Mutations in a minibinder against a MazG catalytic core domain

The target is a Streptomycetaceae protein containing the putative catalytic core domain of the NTP pyrophosphohydrolase MazG.

Target sequence: MADRTWEQVDRLRKWLDEEAAEASPADVRLLRVLKIGEEFGEAAEALHGALGANPRKGRSHDWPDVQKELADVIVTAMVALATISPDARHVFDERLDALVDRVLPQSGS

Starting binder sequence: SRQAYLLRHFRSHLRSAKRVAKNAVTEQARKDAESAVKSLKKLIKRLEDIDTPDEEERNRKQDKVLEKVADVLIDYYQKMGAFPPNN

Here is the predicted structure of the unmutated complex.
């Protein structure tokens, strides 16, 4: 299930590491985290375009564009996490479980 | 090279900030993006001008530019609301 997703993210990270071969690991960690901000800016642009924030310009984007940009934010964040953690899936799962337990205090487990 | 890697990523952030400034809905968002654009342009030019032949000295100069770029981007993205405040 999630194993395939994290496997593909790791393949993408390794491919990106070939591009970064002459940069230091510190450079790569820093810039991959900062890339998330860049992708969020693109998602925000798509959202404004889908909402038609300026009626004179019309709608420059649609909701499929927003979906695409959100997927890019998610993948970018996963790559960044995989860059700074030897076991990114575990880190992610642990944080998700903690949030669910705090927000959804179900007794049924 | 390290130089090429850094330039490629800095230029990507610059391109994105320029688009945000152009399409900003609020005056504050425009000002923040324009400030980032101005800072990034200066720092990219500084990086481009590094031609020190000694590798260790070149790396130190590149480190200083990268540190300043990171400061600019962290400040800019926090203002954009990219990260939750204090949580």
């Amino acid at each position: 299930m999630a194993d395939r997703t994290w496997e593909q993210v790791d393949r993408l990270r390794k491919w990106l590491d070939e591009e970064a071969a002459e940069a230091s690991p510190a450079d790569v960690r820093l810039l991959r985290v900062l890339k998330i901000g860049e992708e969020f800016g693109e998602a925000a642009e798509a959202l404004h375009g889908a909402l038609g924030a300026n009626p004179r310009k019309g709608r420059s984007h649609d909701w499929p564009d927003v979906q695409k940009e959100l997927a890019d934010v998610i993948v970018t964040a996963m790559v960044a996490l995989a860059t700074i953690s030897p076991d990114a899936r575990h880190v992610f799962d642990e944080r998700l479980d903690a949030l669910v337990d705090r927000v959804l205090p179900q007794s049924g487990s | 090279s390290r130089q090429a890697y850094l330039l490629r990523h800095f230029r990507s952030h610059l391109r994105s900030a320029k688009r945000v400034a152009k399409n900003a809905v609020t005056e504050q968002a425009r000002k923040d993006a324009e400030s980032a654009v101005k800072s990034l342009k200066k720092l990219i030019k500084r990086l481009e001008d590094i031609d020190t032949p000694d590798e260790e000295e070149r790396n130190r100069k590149q480190d200083k530019v990268l540190e300043k770029v990171a400061d600019v981007l962290i400040d800019y993205y926090q203002k954009m609301g990219a990260f939750p405040p204090n949580n």

All structures and binding effects described here are inferred by computation, not observed in experiments.

The first candidate combines S1D and I74K and is computed to be unfavorable against the starting binder, which stays the reference. At the binder's N-terminus, D1 keeps the backbone hydrogen bond to target E22 but may suffer from sharing its charge. In helix 3, lysine gives up isoleucine's faint contact with target L34.

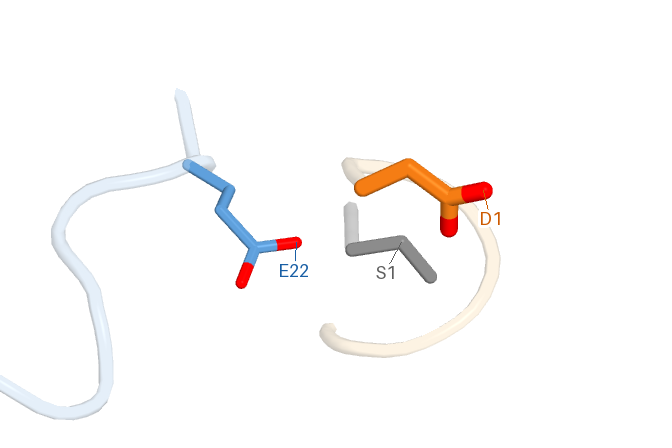
S1D near target E22, with the old side chain in gray, the new one in orange and target residues in blue. These views use one predicted model apiece and draw its polar contacts as dashes; the description keeps to bonds found in a majority of the models.

S1Q with Y5F is also computed to be unfavorable. Q1 rests against target E22 without serine's backbone hydrogen bond. In helix 1, F5 keeps tyrosine's contacts with target A20, A23, V28 and L31 and adds D27, but has no hydroxyl to offer these partly acidic surroundings.

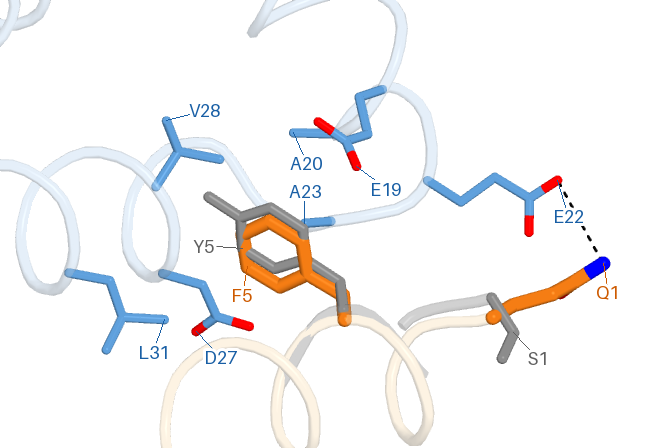
Y5F and S1Q with target residues including E22, V28 and L31.

Pairing Y5F with R8N gives an unfavorable computed result. The ring keeps its partners, while the short, neutral N8 loses arginine's packing and salt bridge with target E19, a plausible cost.

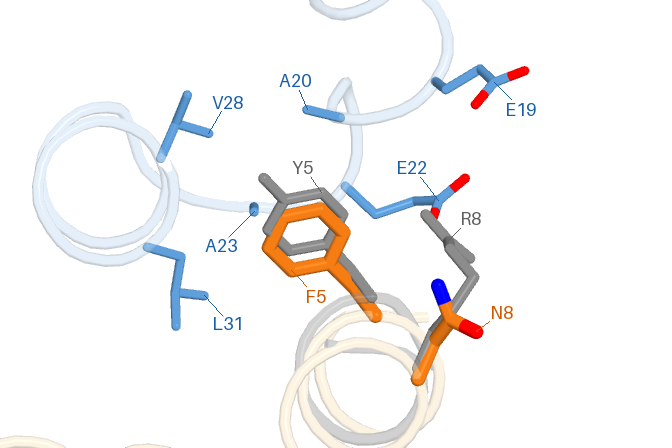
Y5F and R8N with target residues including E19, A20 and L31.

For S1D with R2Y, the prediction is unfavorable. Y2 lies against target E22 and A23 and hydrogen bonds to E22 and D27, but these gains replace arginine's salt bridge to D27. D1 only grazes E22, and binder Y5 loses target V28.

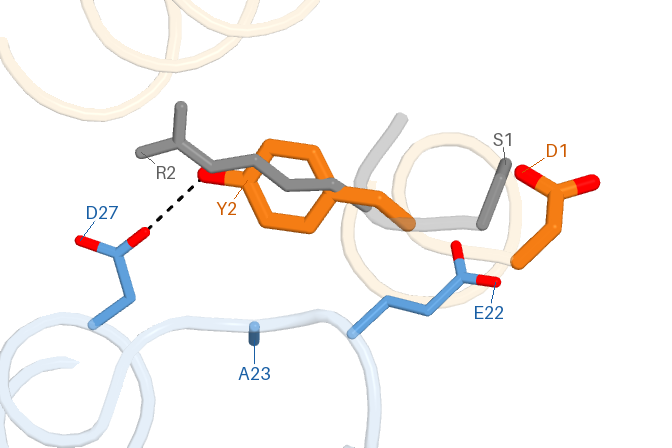
R2Y and S1D with target E22, A23 and D27.

V20Q and D63S together are computed to be favorable, and this candidate becomes the reference. Valine in helix 1 makes no lasting contact, whereas the longer glutamine lies against target G41 and hydrogen bonds to its backbone, which glycine leaves accessible. Position 63 in helix 3 stays off the target, though removing its negative charge may also help against an acidic partner.

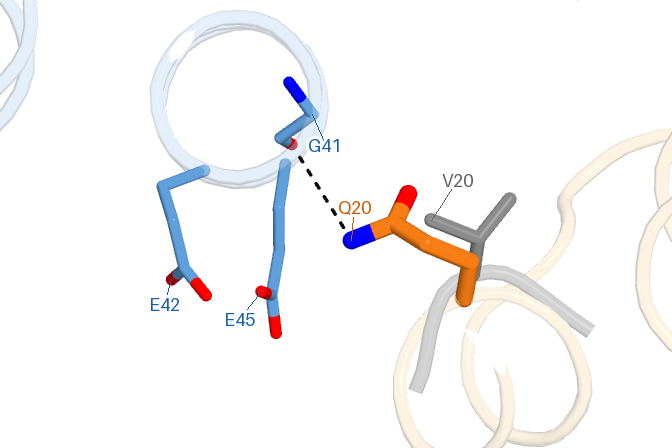
V20Q with target G41, E42 and E45.

Adding V69A and N86S is computed to be favorable, so the reference now carries both as well. Neither position, in helix 3 and the C-terminal tail respectively, holds a contact with the target before or after. Binder A82 gains target F40 and binder F83 gains L34, while binder F10 loosens from L31. The benefit may be indirect, through a better seated tail.

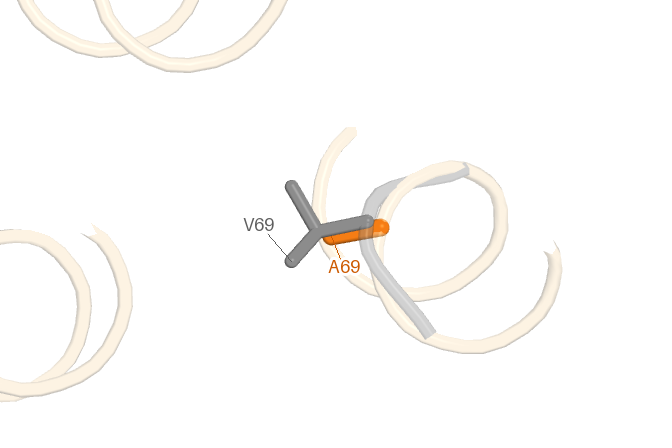
V69A, with no target residue near enough to draw.

The candidate with L6F and M80R is computed to be unfavorable. F6 in helix 1 adds target L31 to its contact with D27. Late in helix 3, however, methionine's packing against target F40 and G41 dwindles to a light touch with arginine, whose charge probably suits this nonpolar patch poorly. Binder Q20 and F83 also lose packing.

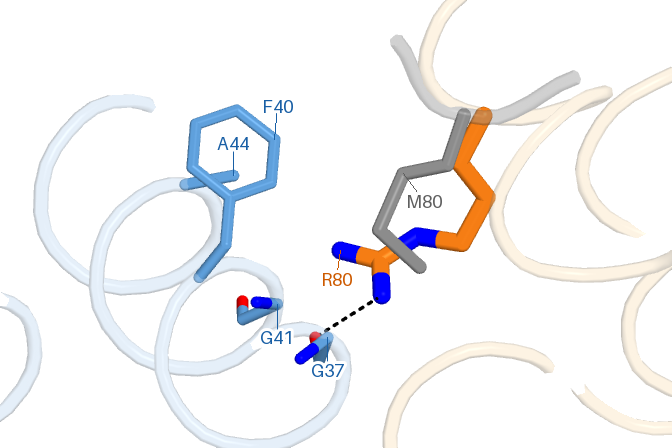
M80R with target G37, F40, G41 and A44.

Y5F with H13W is computed to be strongly unfavorable. F5 loses target V28, while W13 in helix 1 covers L31 as well as histidine's partner, L34. Farther along, binder S16 leaves target E38 and binder Q20 shifts from G41 to E45, suggesting that the bulky indole displaces the helix.

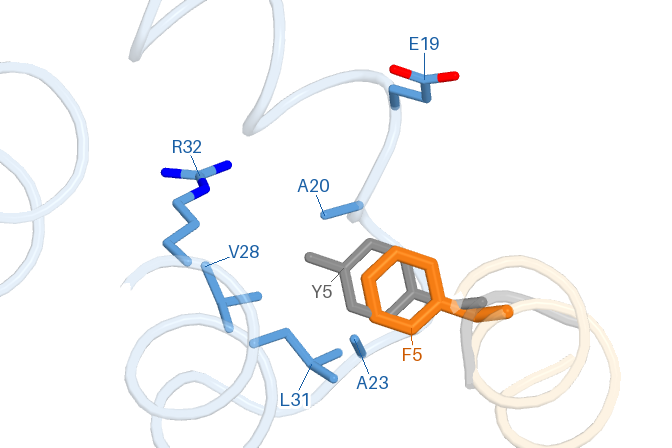
Y5F with target residues including A20, A23, V28 and L31.

A strongly unfavorable prediction follows for Q20R with I74T. Arginine stays against target G41 and forms salt bridges with E42 and E45, but gives up the backbone hydrogen bond. T74 grazes target L34 as isoleucine does, and binder F83 loses L34. The new charge pairs do not compensate, perhaps because exposed salt bridges compete with water.

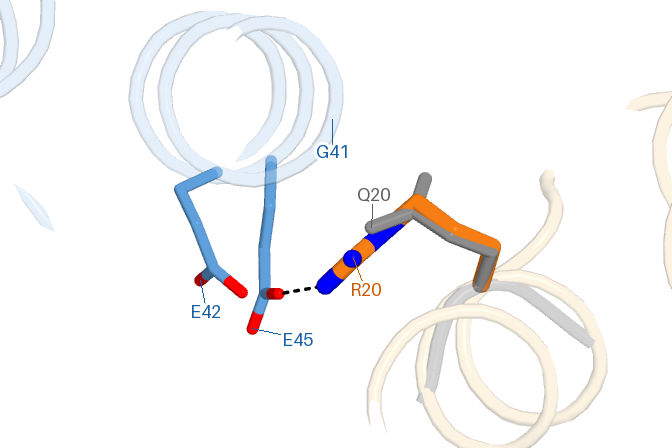
Q20R with target G41, E42 and E45.

K22L plus A82G is computed to be unfavorable. Position 22 in helix 1 stays clear of the target either way. Glycine removes the methyl group that meets target F40 and probably makes the tail more flexible, consistent with binder F83 leaving target L34.

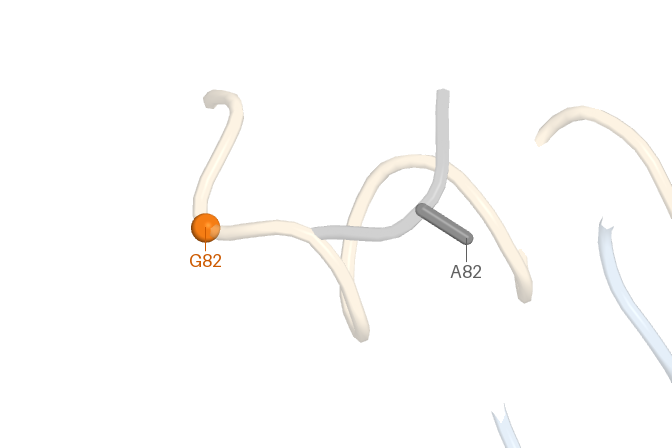
A82G, with the old binder overlaid on the new pose and no target residue near enough to draw.

Together, F10W and Y77F are computed to be strongly unfavorable. W10 in helix 1 firms up a marginal contact with target L31. In helix 3, F77 keeps target G37 but loses E38, whose carboxylate may prefer tyrosine's polar tip. Binder Q20 comes off target G41, and binder L66 off L31.

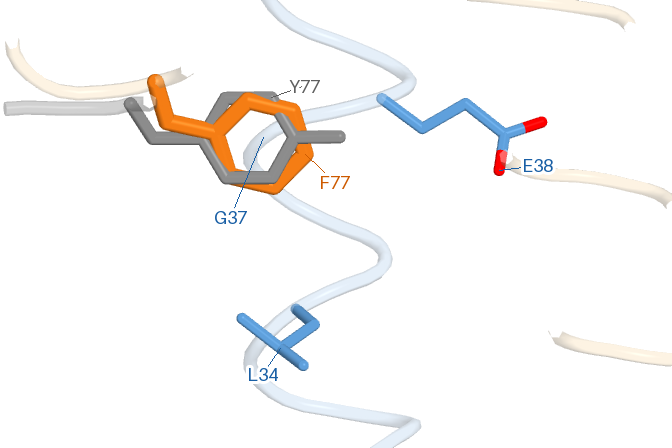
Y77F with target L34, G37 and E38.

The computed effect of A70Q with G81F is unfavorable. Q70 in helix 3 still meets target L30, though with a larger, polar side chain. F81 settles against target F40, which glycine only brushes, but binder A82, F83 and L66 all lose contacts, as if the added bulk crowds its neighbors.

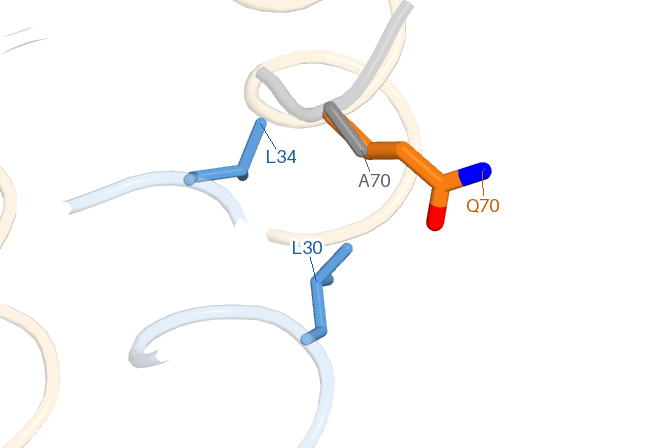
A70Q with target L30 and L34.

S1H with N23E is computed to be strongly unfavorable. Position 1 skims target E22 as before. Asparagine in helix 1 hydrogen bonds to both target E45 and K57, whereas glutamate forms a salt bridge with K57 but sits close to the negative E45, a likely repulsion. Binder A82 and F83 lose packing too.

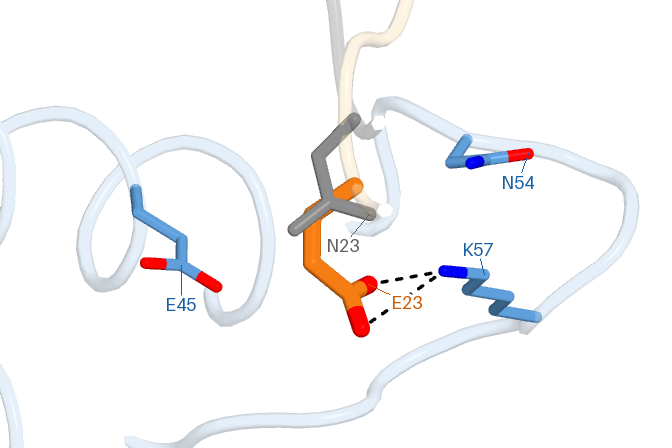
N23E with target E45, N54 and K57.

Combining S16T and M80D yields a strongly unfavorable prediction. T16 in helix 1 stays against target E38 and adds a hydrogen bond to it. The short, charged D80 abandons target F40 and G41, probably the greater effect, and binder Q20 and N23 lose their hydrogen bonds to G41 and E45.

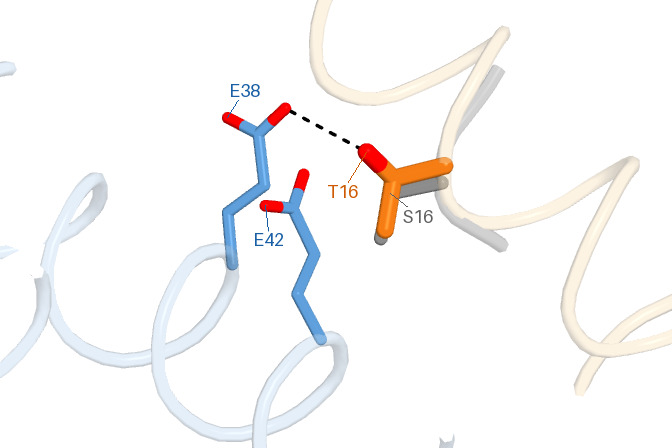
S16T with target E38 and E42.

A70T with M80W is computed to be strongly unfavorable. T70 reaches target L34 as well as L30. W80 keeps target F40 but trades G41 for A44, while binder Q20 and V25 lose packing with G41 and H48. Alongside the arginine and aspartate variants, this suggests that position 80 needs methionine's slim, flexible shape as well as its hydrophobicity.

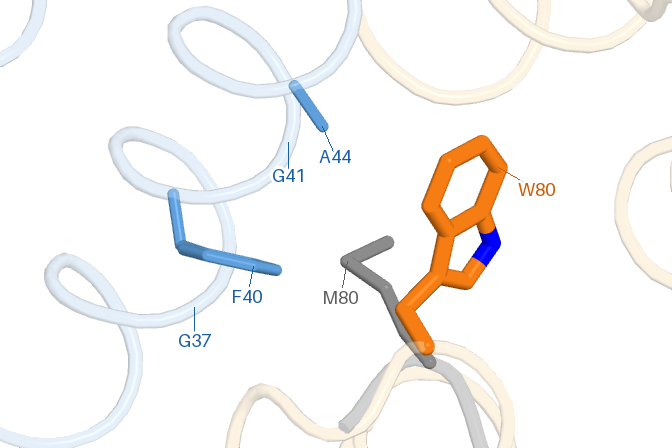
M80W with target G37, F40, G41 and A44.

For L6V with S12L, the computed outcome is strongly unfavorable. The shorter V6 makes only glancing contact with target D27 and L31. In helix 1, leucine cannot replace serine's hydrogen bonds to target K35 and E38 and finds no other partner. Binder Q20 also loses its backbone hydrogen bond, and L66 and A82 lose packing.

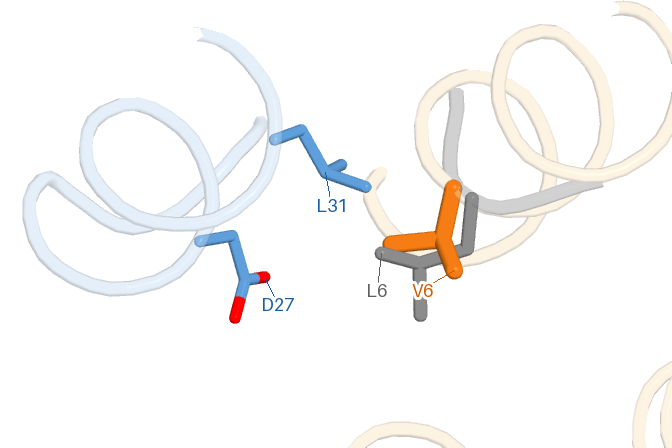
L6V with target D27 and L31.

S12K and H13V are jointly computed to be strongly unfavorable. K12 swaps the hydrogen bonds to target K35 and E38 for a salt bridge with E19, and V13 loses target L34. Helix 1 seems to shift, as binder Q20 moves from target G41 to E42 and binder N23 releases E45. As with leucine, losing the small hydroxyl side chain at position 12 is a plausible cost.

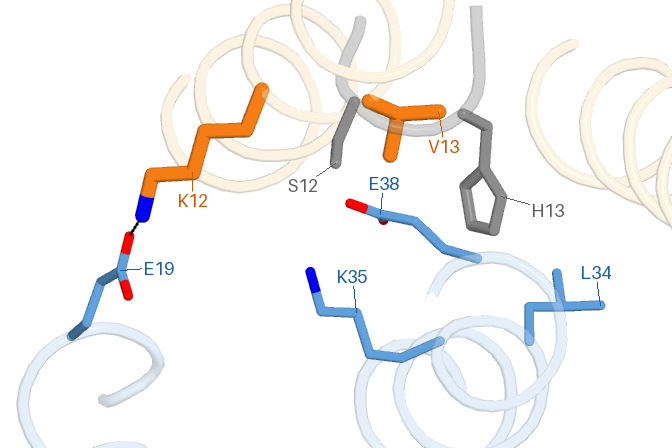
S12K and H13V with target E19, L34, K35 and E38.

Y5F with F83Y is computed to be strongly unfavorable. F5 keeps its partners and adds target D27. In the tail, Y83 loses phenylalanine's contacts with target L34 and G37, perhaps because a hydroxyl fits poorly there, and binder A82 leaves target F40. Y5F is never tested alone, so its own contribution remains uncertain.

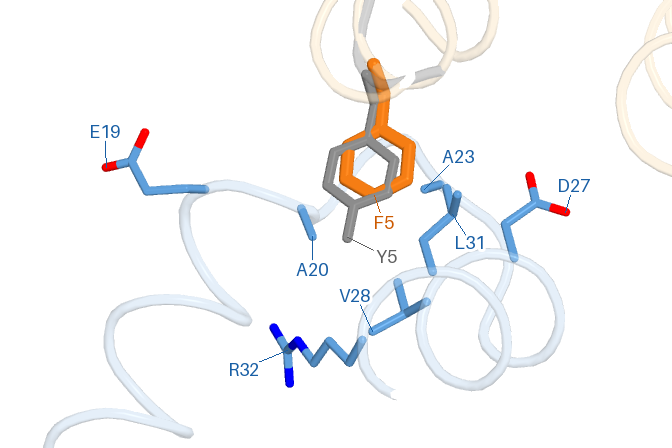
Y5F with target residues including A20, D27, V28 and L31.

The best design carries V20Q, D63S, V69A and N86S. It is computed to be far more favorable than the start, with a confidently predicted interface.

Final binder sequence: SRQAYLLRHFRSHLRSAKRQAKNAVTEQARKDAESAVKSLKKLIKRLEDIDTPDEEERNRKQSKVLEKAADVLIDYYQKMGAFPPSN

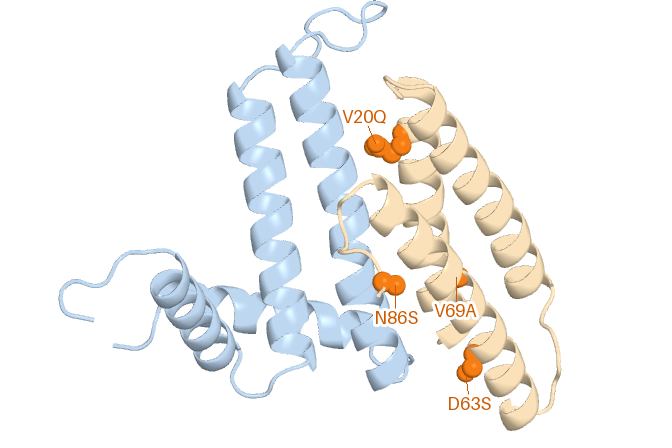
The final complex, with the target in pale blue, the binder in pale orange and side chains that differ from the start as orange spheres.

The predictions favor a binder that covers the target's nonpolar stripe with closely fitting side chains. In helix 1, aromatic Y5 covers target A20, A23, V28 and L31, H9 meets L31, and H13 meets L34. From helix 3 and the tail, L66 and the small A70 meet target L30, L73 and F83 meet L34, Y77 spans G37 and E38, and flexible M80 and small A82 rest against F40.

Along the polar edge, they favor binder arginines at 2 and 19 for target D27 and E45, and neutral hydrogen bonding groups elsewhere: S12 for K35 and E38, Q20 for the G41 backbone, and N23 for E45 and K57. Since the mutations come in pairs, these individual preferences are inferences. The predictions argue against charge at binder position 80, an acid at 23, tryptophan at 10, 13 or 80, and extra contacts that come at the expense of Q20's hydrogen bond or the tail's packing.